Biochemist: The target is the DUF402 domain-containing protein from Mycoplasmopsis synoviae.

Target sequence: MKGIMAAIINKPSWNQAKVNSKVTIQAYKYDGSLYRKWKNASIILNNSRHIVFYLKNTKVYNEGKTSYSWLYRHDAIWFMPKDSFYNCIISFDDTGLLYYINVASKPYFEENVLKFIDFDLDIKHSSKKHLQIVDRMEFKTNFKKMKYPEKLKDIIYKEIHNIFLNYNEYKYFFSGRVLNYYVELLKKQGYISEFQAKRLRQIIKDDFVSEEDQYLKNL

Starting minibinder: MSEKQRKMYRNIVQLFNVGQDIVKSSGGPKGLTKELLRDLRDLVSKFDDPRMRKYKRIIDKMLEEL

Co-folded model of the target and the binder:
Amino acid sequence: MKGIMAAIINKPSWNQAKVNSKVTIQAYKYDGSLYRKWKNASIILNNSRHIVFYLKNTKVYNEGKTSYSWLYRHDAIWFMPKDSFYNCIISFDDTGLLYYINVASKPYFEENVLKFIDFDLDIKHSSKKHLQIVDRMEFKTNFKKMKYPEKLKDIIYKEIHNIFLNYNEYKYFFSGRVLNYYVELLKKQGYISEFQAKRLRQIIKDDFVSEEDQYLKNL
Amino acid sequence: MSEKQRKMYRNIVQLFNVGQDIVKSSGGPKGLTKELLRDLRDLVSKFDDPRMRKYKRIIDKMLEEL
């Protein structure tokens, strides 16, 4: 933890994270060990609120005791708010949107690498659109083993609550309008054709129109 | 219950479970602030079934210990 925590505490320079550049994303555990790496993520937006990536056919490396890699074929948009303790990959699957939220440190960018510390807890779509917290046992184990500071517990708890509020209110990356904006950005930047953009917009429409209809009908 | 209420209920159960994990790993309720415990109490109080009433009692005990 000491080396990566020191890098996170040191003020990062976001000026080097240029839109349309390809970067490596690295997730670390609190003890400083590299846990997972994504190669060739494309920066599609970088502003004061967040940095956002596009992924397609991304090679992902697991860096534990048994190292392996796989090819992640989905179109995905990765939102990394700069002042929050989470980041979210939204993958476009034929069955709908798949959300994978890492409970994590604020991101740090240095020398073409985006880094964050993974805090074990993940929040995922489990069955047909409700979010589920997973890996609570890993969090409990690592909290003791890696000696997480007590202040971190309050931060993680509060961030999970905020994620659920945004989910219930269709805010941020839970908003179909927000996701459609980024699909159009991908098209304007040349990452996807109009044909592919139409497919992604249809996935969003099917996923969010149904959810919004159910929400409104229950009011 | 509406679908929105069912989603909120499920999320509150999960949040309570994380809160309990934190309290147990800290050796007591000092692992969460009074502010966070009061916020959680407000959430569980939106429902009046036996489970949420039990959660509320647990949270009230935690607040008394702080």

Structural biologist: The structures and binding outcomes we discuss are all computed, not measured.

Biochemist: The first round pairs Lys4Leu in the binder's first helix with Leu40Tyr in its second. Lys4 rests against target Tyr215, and Leu40 grazes target Tyr157. What is the expected effect on binding?

Structural biologist: It is expected to weaken, so the starting design remains the current lead. No reliable pose emerges, and neither edit can be singled out.

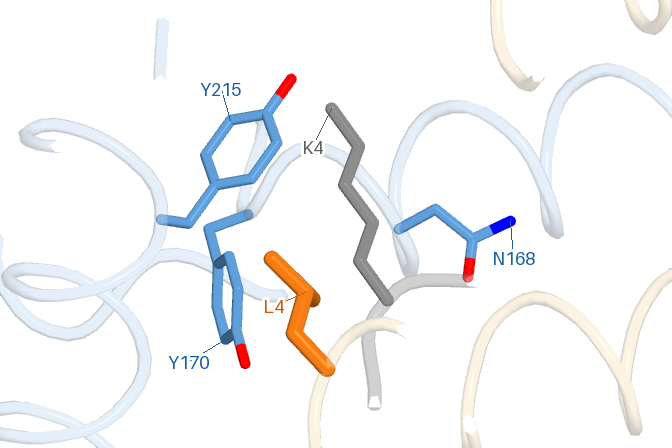
Lys4Leu is shown with the old side chain gray, the new one orange, and target Asn168, Tyr170 and Tyr215 blue. In every panel, a dashed line is a polar contact in that particular model; the text counts only contacts that most of the models share.

Biochemist: Is Ile12Ala with Asn17Met worth pursuing? In the first helix, Ile12 has no consistent target contact, while Asn17 touches target Arg136 and hydrogen-bonds to it through its backbone.

Structural biologist: Not for predicted binding, which is about unchanged, so neither is kept. Methionine still touches Arg136 but lacks that hydrogen bond, and binder Ser25 loses its bond to target Lys153.

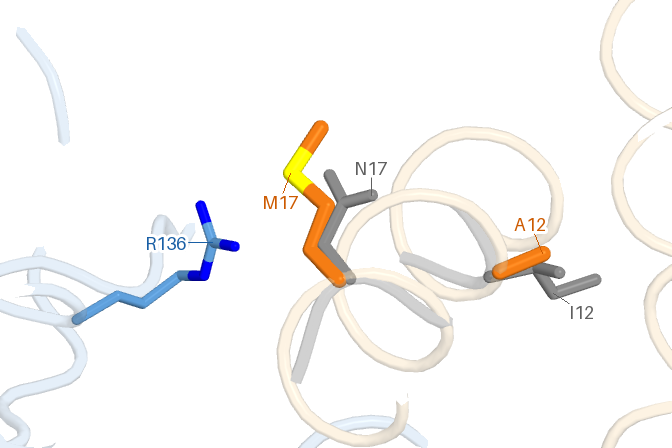
Asn17Met and Ile12Ala are shown with target Arg136.

Biochemist: Binder Ser26, in the first helix, hydrogen-bonds to target Glu150 and Lys153. Is Ser26Lys harmful or helpful?

Structural biologist: Harmful, the prediction suggests, and the binder's placement becomes uncertain. A long, positive side chain may sit poorly beside Lys153.

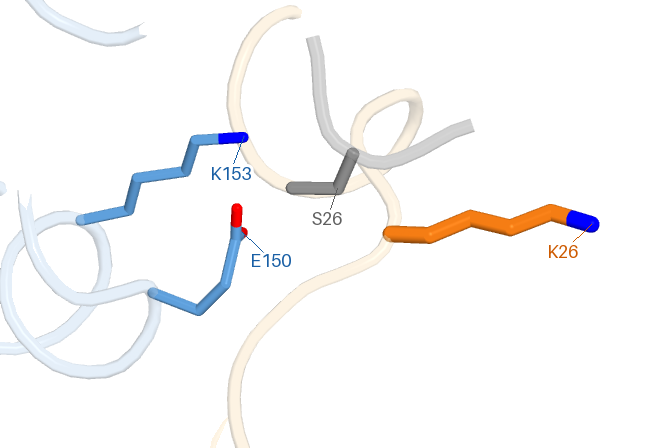
Ser26Lys is shown with target Glu150 and Lys153.

Biochemist: What should Leu40Phe alone do, given leucine's slight contact with target Tyr157?

Structural biologist: It is expected to diminish binding. There is no dependable pose, but a ring might disturb packing between the binder's helices.

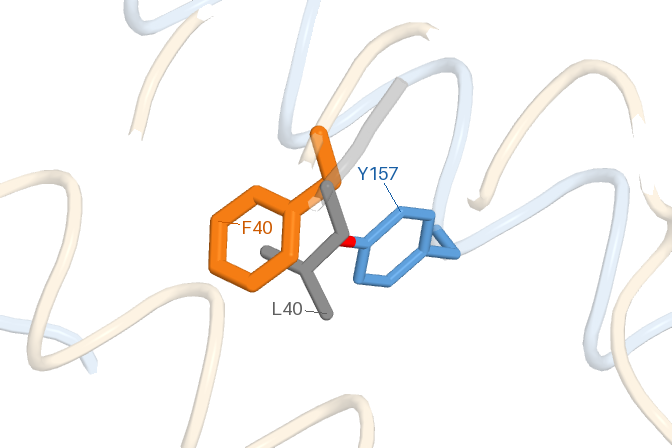
Leu40Phe is shown with target Tyr157.

Biochemist: Gly19, in the binder's first helix, also just brushes target Tyr157. Is Gly19Ala worth pursuing?

Structural biologist: Yes, it is predicted to bind better and becomes the current lead. Alanine nestles against Tyr157, probably filling a small gap and steadying the helix. Binder Lys7 gains a hydrogen bond to target Tyr167's backbone and contact with Asn168, while binder Leu15 reaches target Phe164.

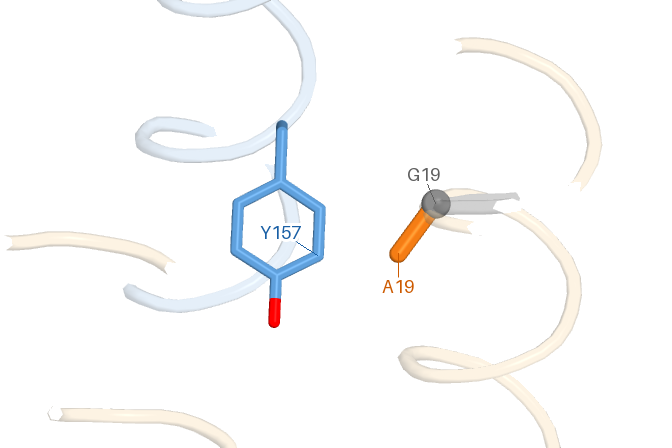
Gly19Ala is shown with target Tyr157.

Biochemist: Is Arg10Ala with Leu36Trp harmful or helpful? In the current lead, Arg10 hydrogen-bonds to target His130, and Leu36, in the second helix, lies against target Asp154, Tyr157 and Lys158.

Structural biologist: Very harmful, by prediction, leaving no trustworthy pose. Losing arginine's bond, adding tryptophan's bulk, or both could be responsible.

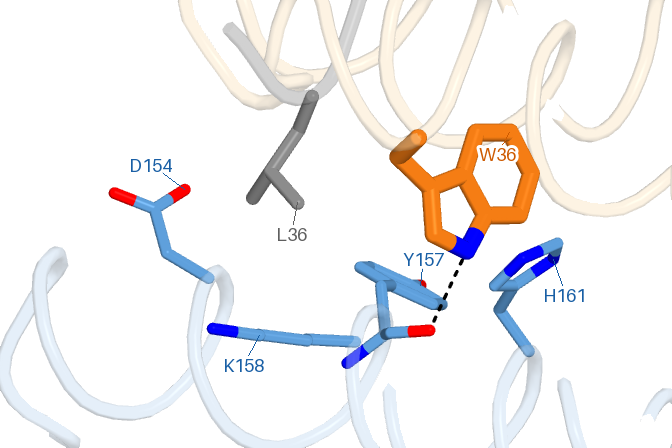
Leu36Trp is shown with target Asp154, Tyr157, Lys158 and His161.

Biochemist: What is expected of Leu40Asn, at the position skimming target Tyr157?

Structural biologist: Weaker predicted binding, again without a reliable pose. Since polar and aromatic replacements both fare poorly, I infer that a medium-sized hydrophobic side chain suits the binder's own packing here.

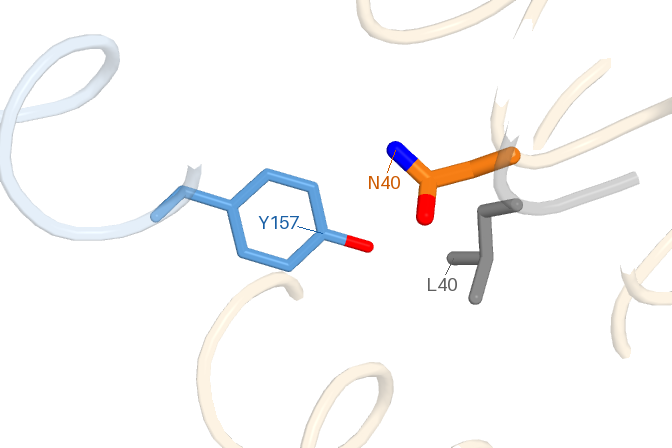
Leu40Asn is shown with target Tyr157.

Biochemist: Ile22, in the binder's first helix, leans on target Lys153. Is Ile22Val worth pursuing?

Structural biologist: Not for binding; the prediction is about the same, so isoleucine stays. Valine still reaches Lys153, which may suffice, although binder Lys7 loses contact with target Asn168 and binder Gly31 loses a backbone hydrogen bond with target Asp154.

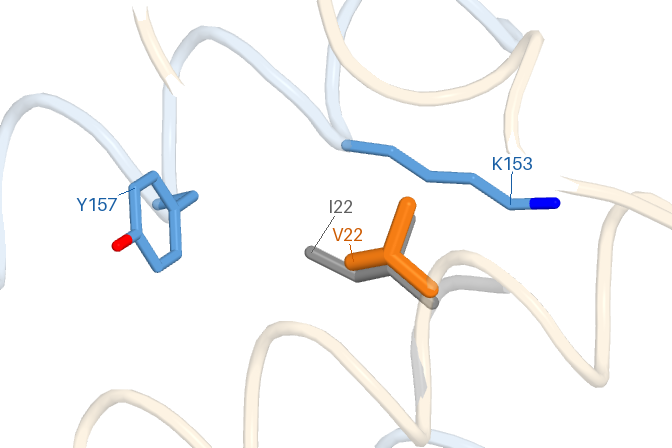
Ile22Val is shown with target Lys153 and Tyr157.

Biochemist: Ser26Thr replaces the serine bonded to target Glu150 and Lys153. Does it hurt or help?

Structural biologist: It hurts, as modelled. Threonine touches Lys153 without serine's hydrogen bonds, and binder Gly31's backbone bond disappears. The extra methyl group may keep the hydroxyl from orienting well.

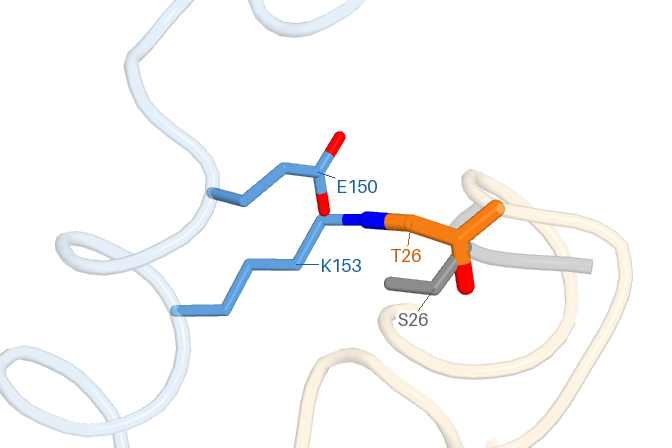
Ser26Thr is shown with target Glu150 and Lys153.

Biochemist: What should Lys4Glu with Ala19Phe do? Lys4 currently forms a salt bridge with target Glu169 and touches Tyr215, while Ala19 meets target Tyr157.

Structural biologist: Binding is expected to fall sharply, and no convincing pose appears. Glutamate might repel Glu169, and phenylalanine might crowd Tyr157, but this round cannot separate them.

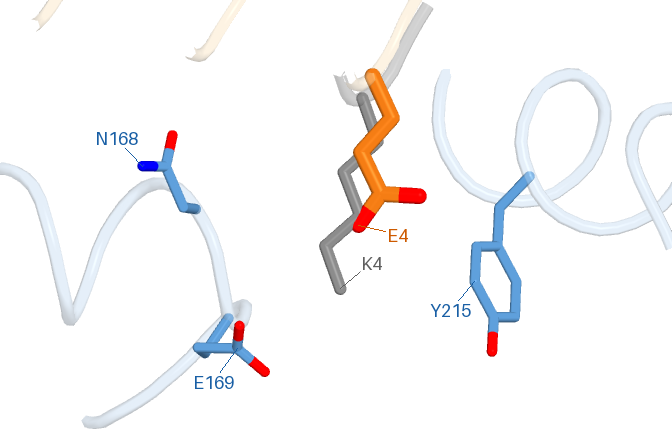
Lys4Glu is shown with target Asn168, Glu169 and Tyr215.

Biochemist: Val18, in the binder's first helix, sits against target Ile133 and Ile160. Is Val18Leu worth pursuing?

Structural biologist: Yes, predicted binding is far better, making this the current lead. Leucine trades Ile133 for target Tyr157 and keeps Ile160; its longer reach probably fits this hydrophobic patch better. Binder Ile22 also gains Tyr157, and binder Leu43 meets target His161. Some contacts go, including binder Ser26's bond to target Glu150, so that bond seems dispensable.

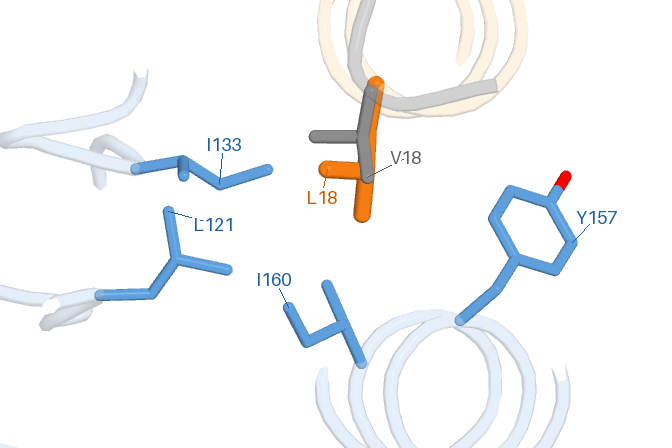
Val18Leu is shown with target Leu121, Ile133, Tyr157 and Ile160.

Biochemist: Is Lys7Phe harmful or helpful? This first-helix lysine lies along target Tyr167 and hydrogen-bonds to its backbone.

Structural biologist: Strongly harmful in the prediction, with no dependable placement. Phenylalanine's side chain cannot donate that bond, and its rigid ring may fit poorly.

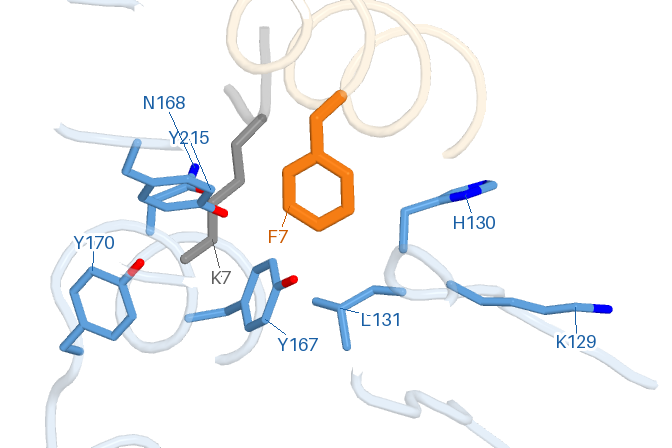
Lys7Phe is shown with target residues including Tyr167, Asn168 and Tyr170.

Biochemist: Asp21, in the binder's first helix, forms salt bridges with target Arg136 and Lys140. What is the expected effect of Asp21Ser?

Structural biologist: Much weaker computed binding. Serine makes no lasting target contact, and binder Leu15 loses target Tyr157. Despite gains elsewhere, the negative charge seems important beside this positive patch.

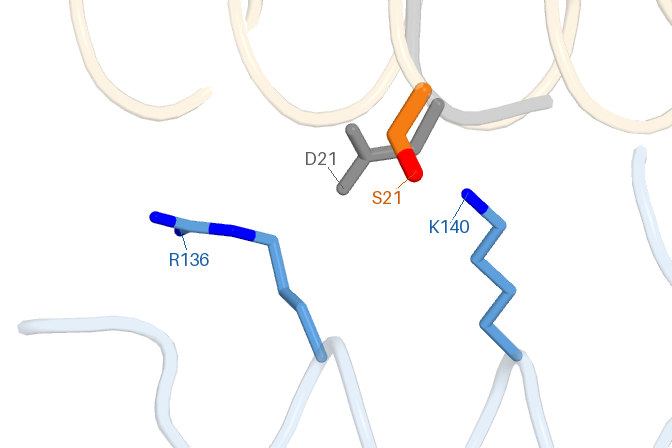
Asp21Ser is shown with target Arg136 and Lys140.

Biochemist: Is Met8Leu with Leu36His worth pursuing? Met8, in the first helix, touches target Asn168, and Leu36 rests on target Asp154, Tyr157 and Lys158.

Structural biologist: Yes, the pair is predicted to bind far better, and both join the current lead. Leu8 keeps the Asn168 contact and adds a hydrogen bond through its own backbone. His36 retains leucine's neighbours and hydrogen-bonds to Asp154, as does binder Thr33's backbone. Histidine may suit this partly charged surface, but neither edit can take the credit alone.

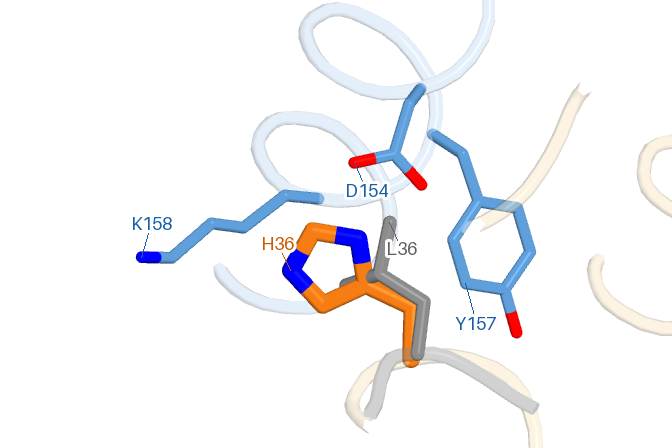
Leu36His is shown with target Asp154, Tyr157 and Lys158.

Biochemist: Lys4Phe replaces the lysine paired with target Glu169. Harmful or helpful?

Structural biologist: Neither, apparently: the prediction hardly moves, so lysine stays. Phenylalanine settles against target Asn168 and Tyr215, perhaps offsetting the lost salt bridge.

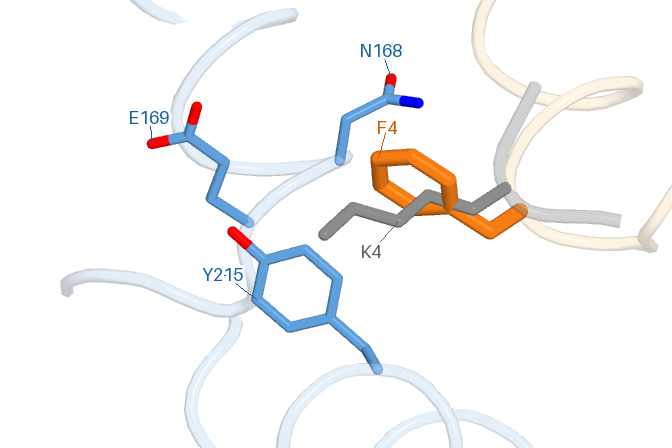
Lys4Phe is shown with target Asn168, Glu169 and Tyr215.

Biochemist: Asp39, in the binder's second helix, only grazes target His161. What should Asp39Gln do?

Structural biologist: It is expected to have little effect and is not kept. Glutamine hydrogen-bonds to target Lys158, while binder Ile22 loses target Tyr157, possibly an even trade.

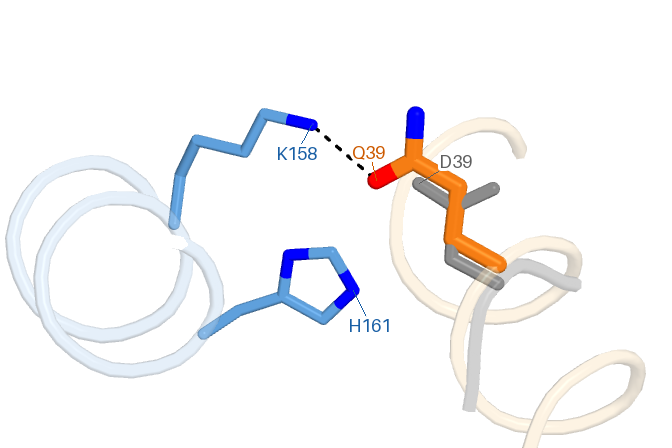
Asp39Gln is shown with target Lys158 and His161.

Biochemist: Which design comes out best overall?

Structural biologist: The one carrying Met8Leu, Val18Leu, Gly19Ala and Leu36His. It has a confidently modelled interface and is predicted to bind far better than the start.

Its sequence: MSEKQRKLYRNIVQLFNLAQDIVKSSGGPKGLTKEHLRDLRDLVSKFDDPRMRKYKRIIDKMLEEL

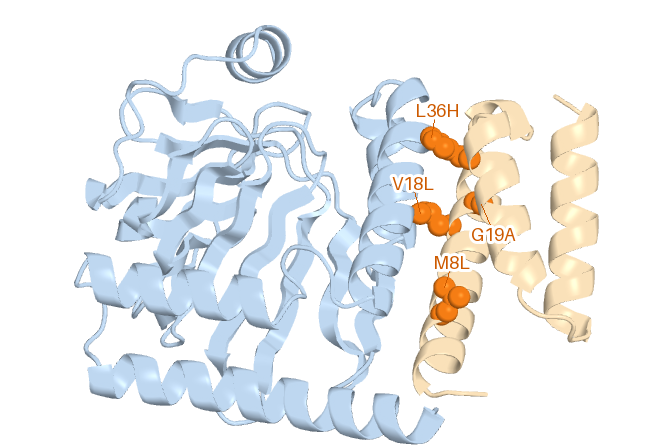
The whole final complex is shown with the target pale blue, the binder pale orange, and side chains that differ from the start as orange spheres.

Biochemist: So what does this target want from a binder?

Structural biologist: The predictions favor a closely fitted hydrophobic centre. Binder Leu15, Leu18, Ala19 and Ile22 gather around target Tyr157, with the patch extending to target Ile160 and Phe164. Leucine at 18 and a small alanine at 19 each help as single edits.

Around that centre, they favor matched polar side chains on the binder: negative Asp21 beside target Arg136, flexible Lys7 along target Tyr167, and small Ser26 bonded to target Lys153. Binder Gln14 bonds to the backbone of target Leu131 and Ile133, though no edit tests it. Binder His36, facing target Asp154, is supported only together with Leu8.

Binder positions 4, 22 and 39 tolerate phenylalanine, valine and glutamine respectively, without gain. The predictions argue against serine at 21, phenylalanine at 7, lysine or threonine at 26, and phenylalanine or asparagine at 40. Large aromatics at 19 and 36 also look risky, though each appears only alongside another edit.